# Binder edits against a methyltransferase

Target methyltransferase: MSGQETAREFTSQMAVRRGRWRLYVALLGTTERWPEHSFNRALPVPTFTERADALSALGFELLPGAEWTWTEDSETHGDPSSAVLLIAETRVRSRAGVGA

Starting binder: RRADELLAYHFELDDDEAETIIFLRHREDAERLVELARERLAAEGITRLHISMRYSELSGTVEVRLYGPPDDEAEARRSARIFLDAAREVLSQ

Predicted starting complex, target first:
Amino acid sequence: MSGQETAREFTSQMAVRRGRWRLYVALLGTTERWPEHSFNRALPVPTFTERADALSALGFELLPGAEWTWTEDSETHGDPSSAVLLIAETRVRSRAGVGA
Amino acid sequence: RRADELLAYHFELDDDEAETIIFLRHREDAERLVELARERLAAEGITRLHISMRYSELSGTVEVRLYGPPDDEAEARRSARIFLDAAREVLSQ
Repeated sequence: MSGQETAREFTSQMAVRRGRWRLYVALLGTTERWPEHSFNRALPVPTFTERADALSALGFELLPGAEWTWTEDSETHGDPSSAVLLIAETRVRSRAGVGA
Repeated sequence: RRADELLAYHFELDDDEAETIIFLRHREDAERLVELARERLAAEGITRLHISMRYSELSGTVEVRLYGPPDDEAEARRSARIFLDAAREVLSQ
């Protein structure tokens, strides 16, 4: 049964932390560590190919037609003078190895 | 409430930074979490960590992040536990 073609859809996020971009897949319904890849730089921002390669190495792929979208939040909720967080997001699905 | 509306929980500790992320279904619960967690962290003397909240239109979830430089690993883990316990309490109401 575990062979669902698009068994589960997930959100992948990419954010910079301590000068390094980190790309991870949020696994809903669990408290375990999320699959994560670190790029060893702040600039340039990882290319679309680099992100896709990282996702593939983690066992995931973009949904057909999915795009990366950027969102921003205040570092401190309710304080618009606080720094801005930038987060890139996309929708991904597991490759056959997660559903198998 | 519903423990199953704690959609995800993630804790990470690097050299100088801790980050705990909780995904919830409803903005009201997330706002209550922010309020409750701030109160409890302040009561423990933990004042350097930030709490951010954002709605993700892409996933239809509300992310609440507790992050920043803790004084040490013990504070990082204690703050994460306070945050998670607050979320569970919000969802039990």

All structures and binding outcomes described here were predicted by computation, and none was measured.

## The third strand and its neighbours

Trial 1. Once His10Ala/Arg54Phe/Tyr67Phe was made, the binder was predicted to grip the target more tightly than the starting design. Binder Arg54, on the third strand, had formed salt bridges with target Asp73 and Glu89. Phe54 instead lay against target Thr71, Glu72, Asp73, Leu85 and Ile87, and binder Met53 gained a backbone hydrogen bond to target Asp73. A ring plausibly suited this partly nonpolar patch, though its effect was not isolated. Binder Ala10 kept contact with target Trp34, while binder Phe67 gave up a hydrogen bond to the backbone of target Glu75. This variant became the working design.

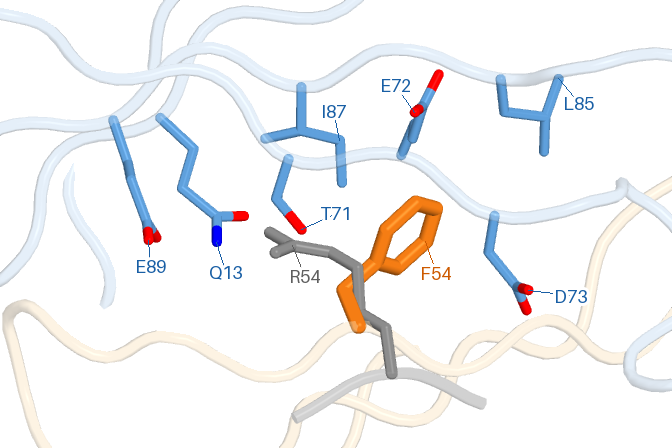
Arg54Phe, with the old side chain gray, the new one orange, and target residues including Thr71, Asp73, Leu85 and Ile87 blue. Here and below, any dashes link polar atoms that lie close in one sampled model; the text follows the consensus of the predictions, so the two can differ.

Trial 2. Swapped into the working design, Ser52Glu/Glu63Lys severely impaired predicted binding and was dropped. Binder position 52 shifted from target Glu75 to Leu85, and binder His50 also lost its hold on target Glu75, possibly because the added acid repelled that glutamate. On the binder's fourth strand, Lys63 lacked Glu63's hydrogen bond to target Gln13.

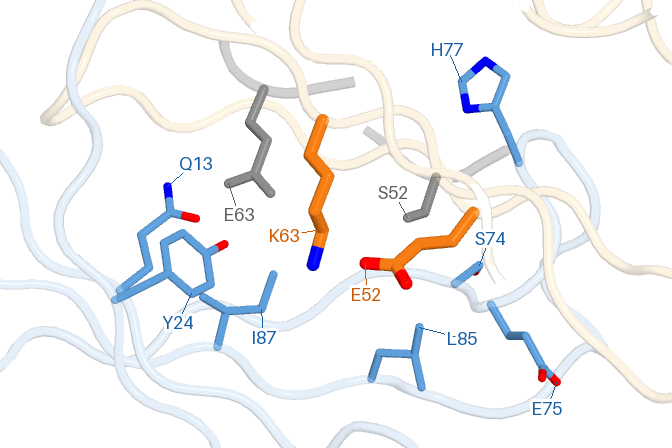
Ser52Glu/Glu63Lys near target Gln13, Tyr24, Glu75 and Leu85.

Trial 3. Applied to the working design, Phe54Arg/Ser56Lys/Glu63Lys was predicted to be highly detrimental to binding and was discarded. It removed the binder's Phe54 ring and the side chains that had hydrogen-bonded to target Glu89 and Gln13. The variant could not be placed reliably, so its new contacts were unknown.

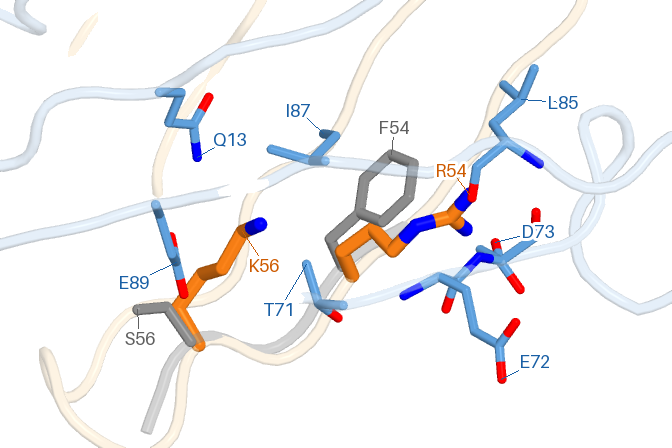
Phe54Arg/Ser56Lys laid onto the earlier design's pose, beside target Asp73, Ile87 and Glu89.

Trial 4. For the Tyr9Gln/Glu63Arg variant, the prediction was weaker binding, and it was set aside. Binder Arg63 hydrogen-bonded to target Tyr24 as well as Gln13. However, binder Gln9 lost the tyrosine's contact with target Thr31, and binder Phe54 slipped from target Glu72, Asp73 and Leu85 toward Glu89. The lost packing may have outweighed the added bond.

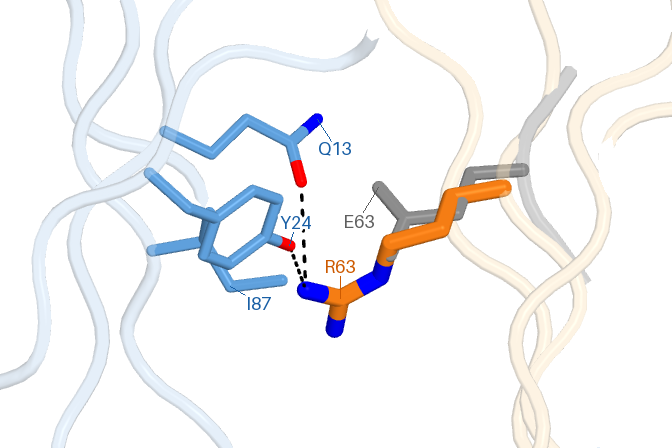
Glu63Arg with target Gln13, Tyr24 and Ile87.

Trial 5. With Phe23Leu/Phe67Tyr/Pro69Gly in place, the binder was expected to hold the target about as tightly as the working design. Binder Tyr67 recovered its hydrogen bond to the backbone of target Glu75, while the smaller binder Leu23 lost contact with target Trp34. Binder Gly69 only grazed target Arg18. Gains and losses may have cancelled, and the edits were not kept.

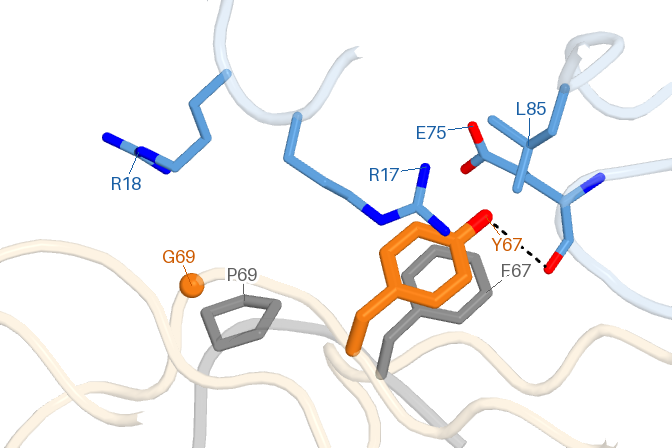
Phe67Tyr/Pro69Gly among target Arg17, Arg18, Glu75 and Leu85.

Trial 6. Introducing Ala8Lys/Ser52Lys/Leu58Tyr sharply reduced computed binding. The original side chains had rested against target Leu28, Glu75 and the stretch from Glu89 to Arg91, respectively. Each replacement was larger, making crowding possible, but no dependable pose emerged to show it. The working design stayed unchanged.

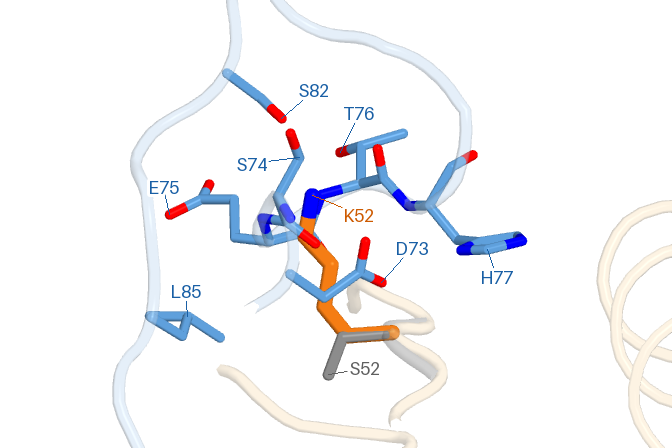
Ser52Lys overlaid on the earlier design's pose, near target Asp73, Glu75 and His77.

## The first two strands and the adjoining sheet

Trial 7. In this binder, Ala10Arg/Glu17Asp was predicted to benefit binding, and both edits joined the working design. Binder Arg10, on the first strand, stayed against target Trp34 and added a salt bridge to target Glu36. On the second strand, binder Asp17 replaced a backbone hydrogen bond to target Arg17 with a salt bridge and also touched target Arg18. Each edit paired opposite charges, so either could have contributed.

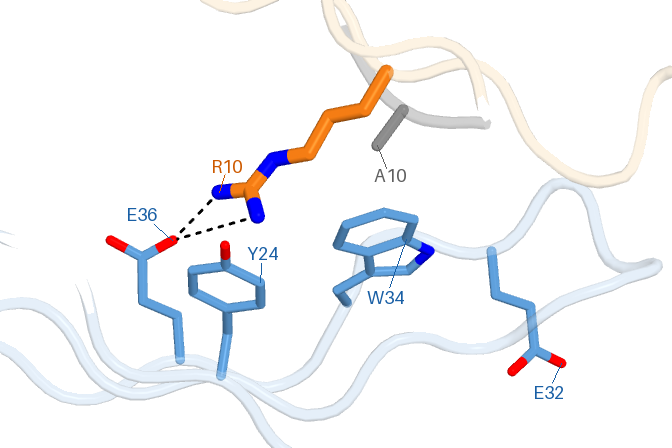
Ala10Arg beside target Trp34 and Glu36.

Trial 8. The Ala3Ser/Asp17Glu/Phe67Tyr variant came out as a weaker predicted binder and was not retained. The longer binder Glu17 formed its salt bridge with target Arg18 instead of Arg17. Binder Tyr67 also lost contact with target Arg17, and binder Ser3 made no lasting contact. Since Phe67Tyr had been tolerated in the trial 5 combination, position 17 was the likelier cause.

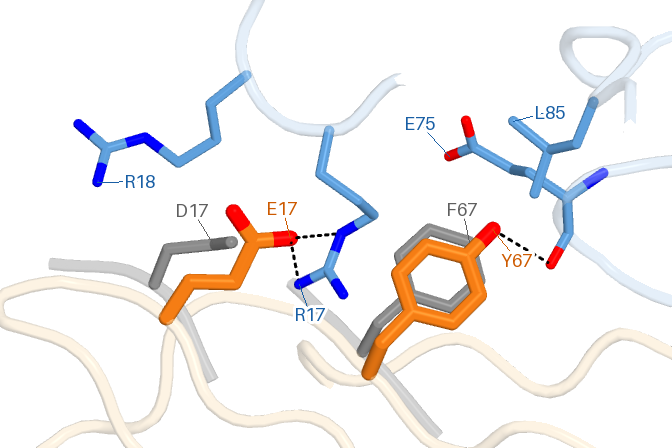
Asp17Glu/Phe67Tyr with target Arg17, Arg18, Glu75 and Leu85.

Trial 9. Once Arg10Ser/Phe54Arg/Leu58Ala was made, the modelled grip was far looser than the working design's, and the edits were dropped. Binder Ser10 lost the salt bridge to target Glu36, and the binder's loop residue Ala58 no longer reached target Thr90 or Arg91. Binder Arg54 paired with target Glu89, but the backbone bond from binder Met53 to target Asp73 disappeared. The cost may have been spread across all three sites.

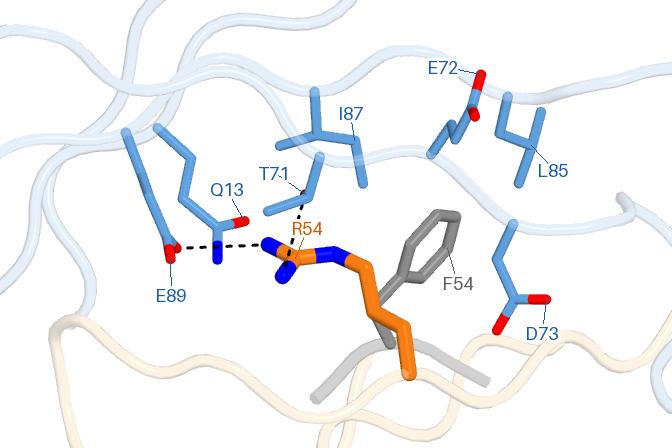
Phe54Arg near target Thr71, Asp73, Ile87 and Glu89.

Trial 10. Placed in the working design, Leu7Gly/Glu63Lys greatly weakened predicted binding and was rejected. Binder Gly7 lost the backbone hydrogen bond to target Gly29, perhaps because glycine loosened the strand. Binder Lys63 bonded to target Tyr24 instead of Gln13, while binder Arg65 lost its bonds to both. A new positive charge close to that arginine may have displaced it.

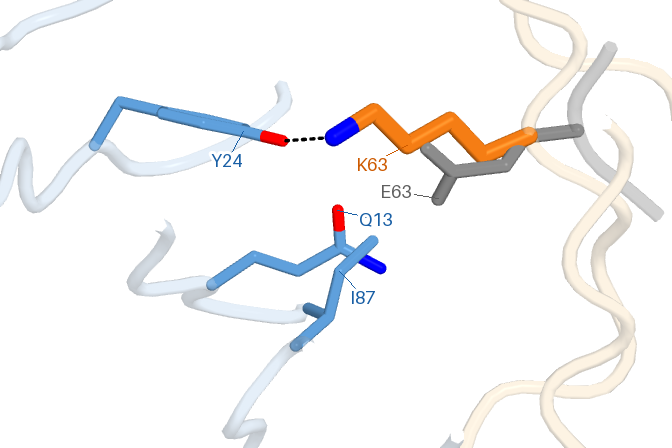
Glu63Lys beside target Gln13, Tyr24 and Ile87.

Trial 11. Applied to this binder, Leu7Phe/Asp17Glu was predicted to harm binding and was not carried forward. Binder Phe7 merely brushed target Leu28 and lacked the backbone bond to target Gly29. Binder Glu17 again paired with target Arg18 rather than Arg17. The echo of trial 8 suggested that the shorter acid fitted better, though neither trial isolated it.

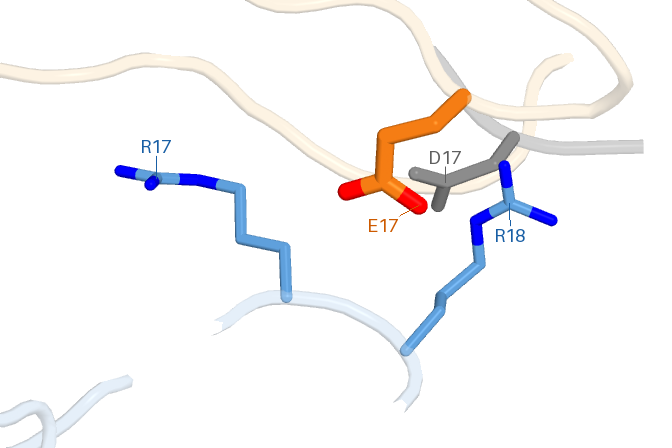
Asp17Glu with target Arg17 and Arg18.

## The patch around target Asp73 and Leu85

Trial 12. For Glu19Pro/Phe54Leu, the computed result was poorer binding, so the working design stood. Binder Pro19 removed a salt bridge to target Arg17 and put a residue ill suited to sheets into the second strand. Binder Leu54 still touched target Thr71, Asp73 and Ile87 but missed Glu72 and Leu85, and binder Met53 lost its backbone bond. Nonpolar character alone may not have replaced the broad ring.

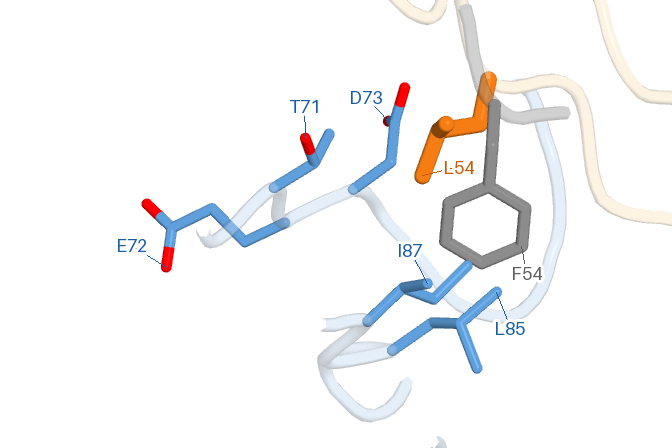
Phe54Leu among target Thr71, Glu72, Asp73, Leu85 and Ile87.

Trial 13. After Met53Asp/Phe54Val/Ser56Arg, the binder was expected to hold the target much more loosely, and the variant was discarded. These third-strand edits replaced the methionine lying against target His77, the aromatic ring, and the serine bonded to target Glu89. An added acid near target Asp73 could have been repelled, but the pose was too uncertain to tell.

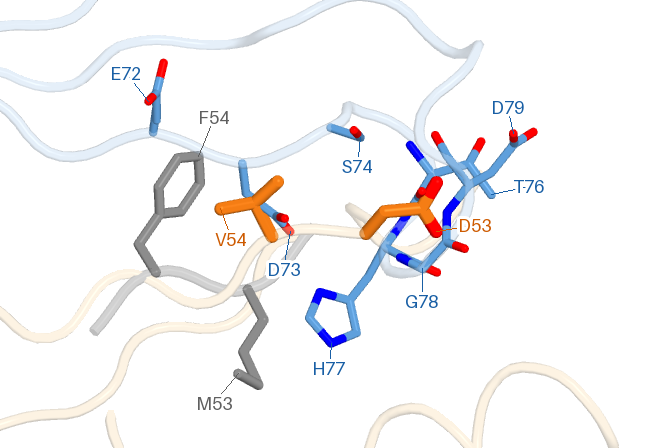
Met53Asp/Phe54Val laid onto the earlier design's pose, near target Glu72, Asp73 and His77.

Trial 14. Swapped into the working design, Arg10Glu/Phe54Ala/Leu58Glu badly impaired modelled binding and was dropped. No trustworthy placement was found. Judging from the old contacts, the edits would have brought acids near target Glu36 and Glu89 while stripping away most of binder Phe54's packing surface.

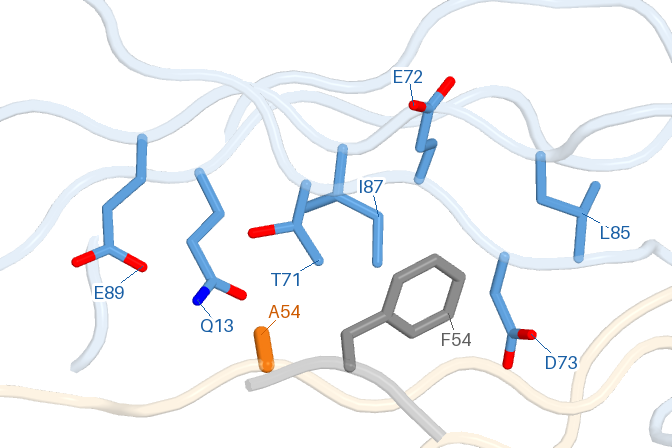
Phe54Ala with target Thr71, Asp73, Leu85 and Ile87.

Trial 15. In the working design, Arg38Gln/Phe67Trp was predicted to be detrimental to binding and was not kept. On the binder's helix, the shorter Gln38 lost the hydrogen bond to the backbone of target His77. Binder Trp67 stayed against target Glu75 and Leu85 but left Arg17, so the larger ring found no new partner. Either loss could have mattered.

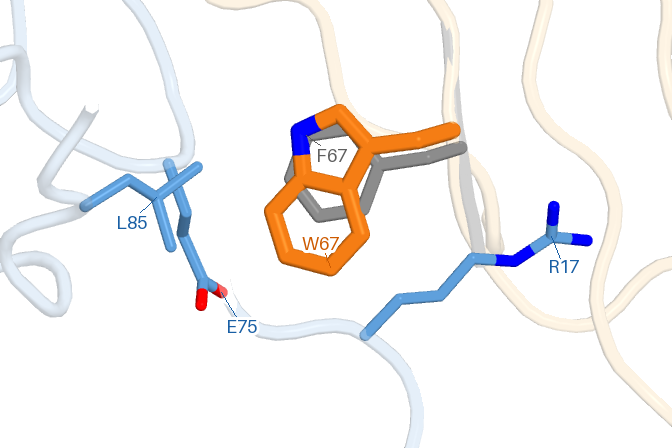
Phe67Trp beside target Arg17, Glu75 and Leu85.

## The face around target Arg22, Tyr24 and Trp34

Trial 16. The Glu12Arg/Asp16Gly/Pro70Ala variant was computed to bind better and became the working design. Binder Arg12's own contacts did not readily explain this: it removed a like-charge pairing with target Glu36, but gave up a salt bridge to target Arg22 and sat near the positive target Arg17 and Arg22. Binder Gly16 and Ala70 had no stable target contacts. However, binder Asp15 gained salt bridges to target Arg20 and Arg22, possibly because the adjacent glycine let the loop rearrange.

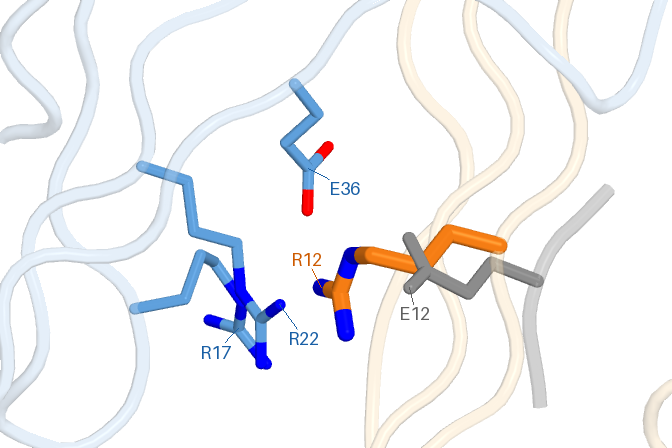
Glu12Arg among target Arg17, Arg22 and Glu36.

Trial 17. With Tyr9Ile/Ile22Leu/Phe23Leu made, the predicted grip was looser than the working design's, and the edits were set aside. Binder Ile9 lost the tyrosine's backbone bond to target Gly29 and only skimmed target Thr30. Binder Leu23 retained target Trp34 but lost Ala26, while binder position 22 had no steady contact before or after. The aromatic side chains may have helped seat these strands.

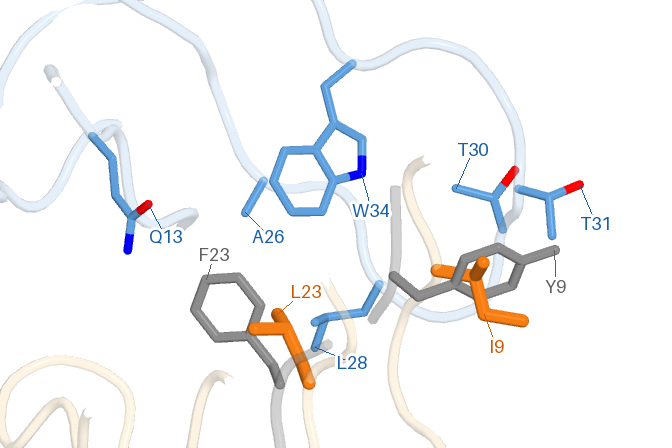
Tyr9Ile/Phe23Leu near target Ala26, Thr30, Thr31 and Trp34.

Trial 18. Introduced into the working design, Phe23Tyr/Arg65Pro/Phe67Lys greatly reduced predicted binding and was rejected. Binder Pro65 lost the arginine's hydrogen bonds to target Gln13 and Tyr24 and its contact with target Ile87, and may have distorted the fourth strand. Binder Lys67 scarcely reached target Leu85, whereas the ring had lain against target Arg17, Glu75 and Leu85. Binder Tyr23 remained against target Trp34.

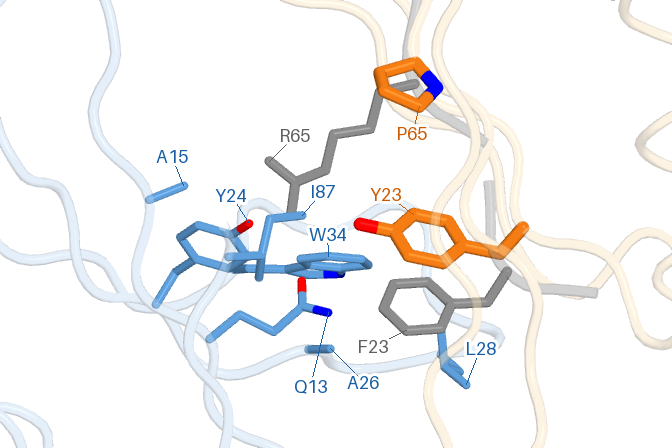
Phe23Tyr/Arg65Pro with target Gln13, Tyr24, Trp34 and Ile87.

## The whole interface

The best design came from trial 16 and was predicted to bind far better than the start, with a confidently modelled interface. Its net edits were His10Arg/Glu12Arg/Asp16Gly/Glu17Asp/Arg54Phe/Tyr67Phe/Pro70Ala.

Final binder: RRADELLAYRFRLDDGDAETIIFLRHREDAERLVELARERLAAEGITRLHISMFYSELSGTVEVRLFGPADDEAEARRSARIFLDAAREVLSQ

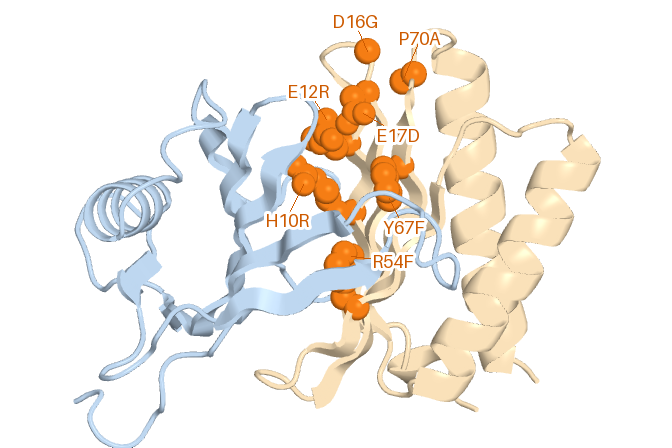
The final complex, with the target pale blue, the binder pale orange and side chains that differ from the start as orange spheres.

Because edits always came in groups, preferences at single positions remained inferences. For packing, the predictions favored binder Phe54 over target Thr71, Asp73 and Ile87, binder Leu58 along target Glu89 to Arg91, and binder Ile21 and Phe23 against target Trp34. Binder position 67 suited phenylalanine beside target Glu75 and Leu85, although tyrosine there and leucine at 23 were tolerated in one combination.

They also favored well-placed charges: binder Arg10 facing target Glu36, binder Asp17 facing target Arg17, and binder Asp14 and Asp15 by the target's Arg20 and Arg22 patch. Hydrogen bonds linked binder Glu63 and Arg65 to the target's Gln13 and Tyr24 region, binder Ser56 to target Glu89, and binder Arg38 to target His77. The binder's backbone bonded to target Gly29 through positions 7 and 9, and to target Asp73, Glu75 and His77 through positions 51 and 53.

The predictions disfavored combinations that replaced binder Phe54, lengthened Asp17, put a positive charge at 63, put long charged side chains at 52 or 56, disturbed the backbone pairing at 7 or 9, or introduced proline into a contacting strand.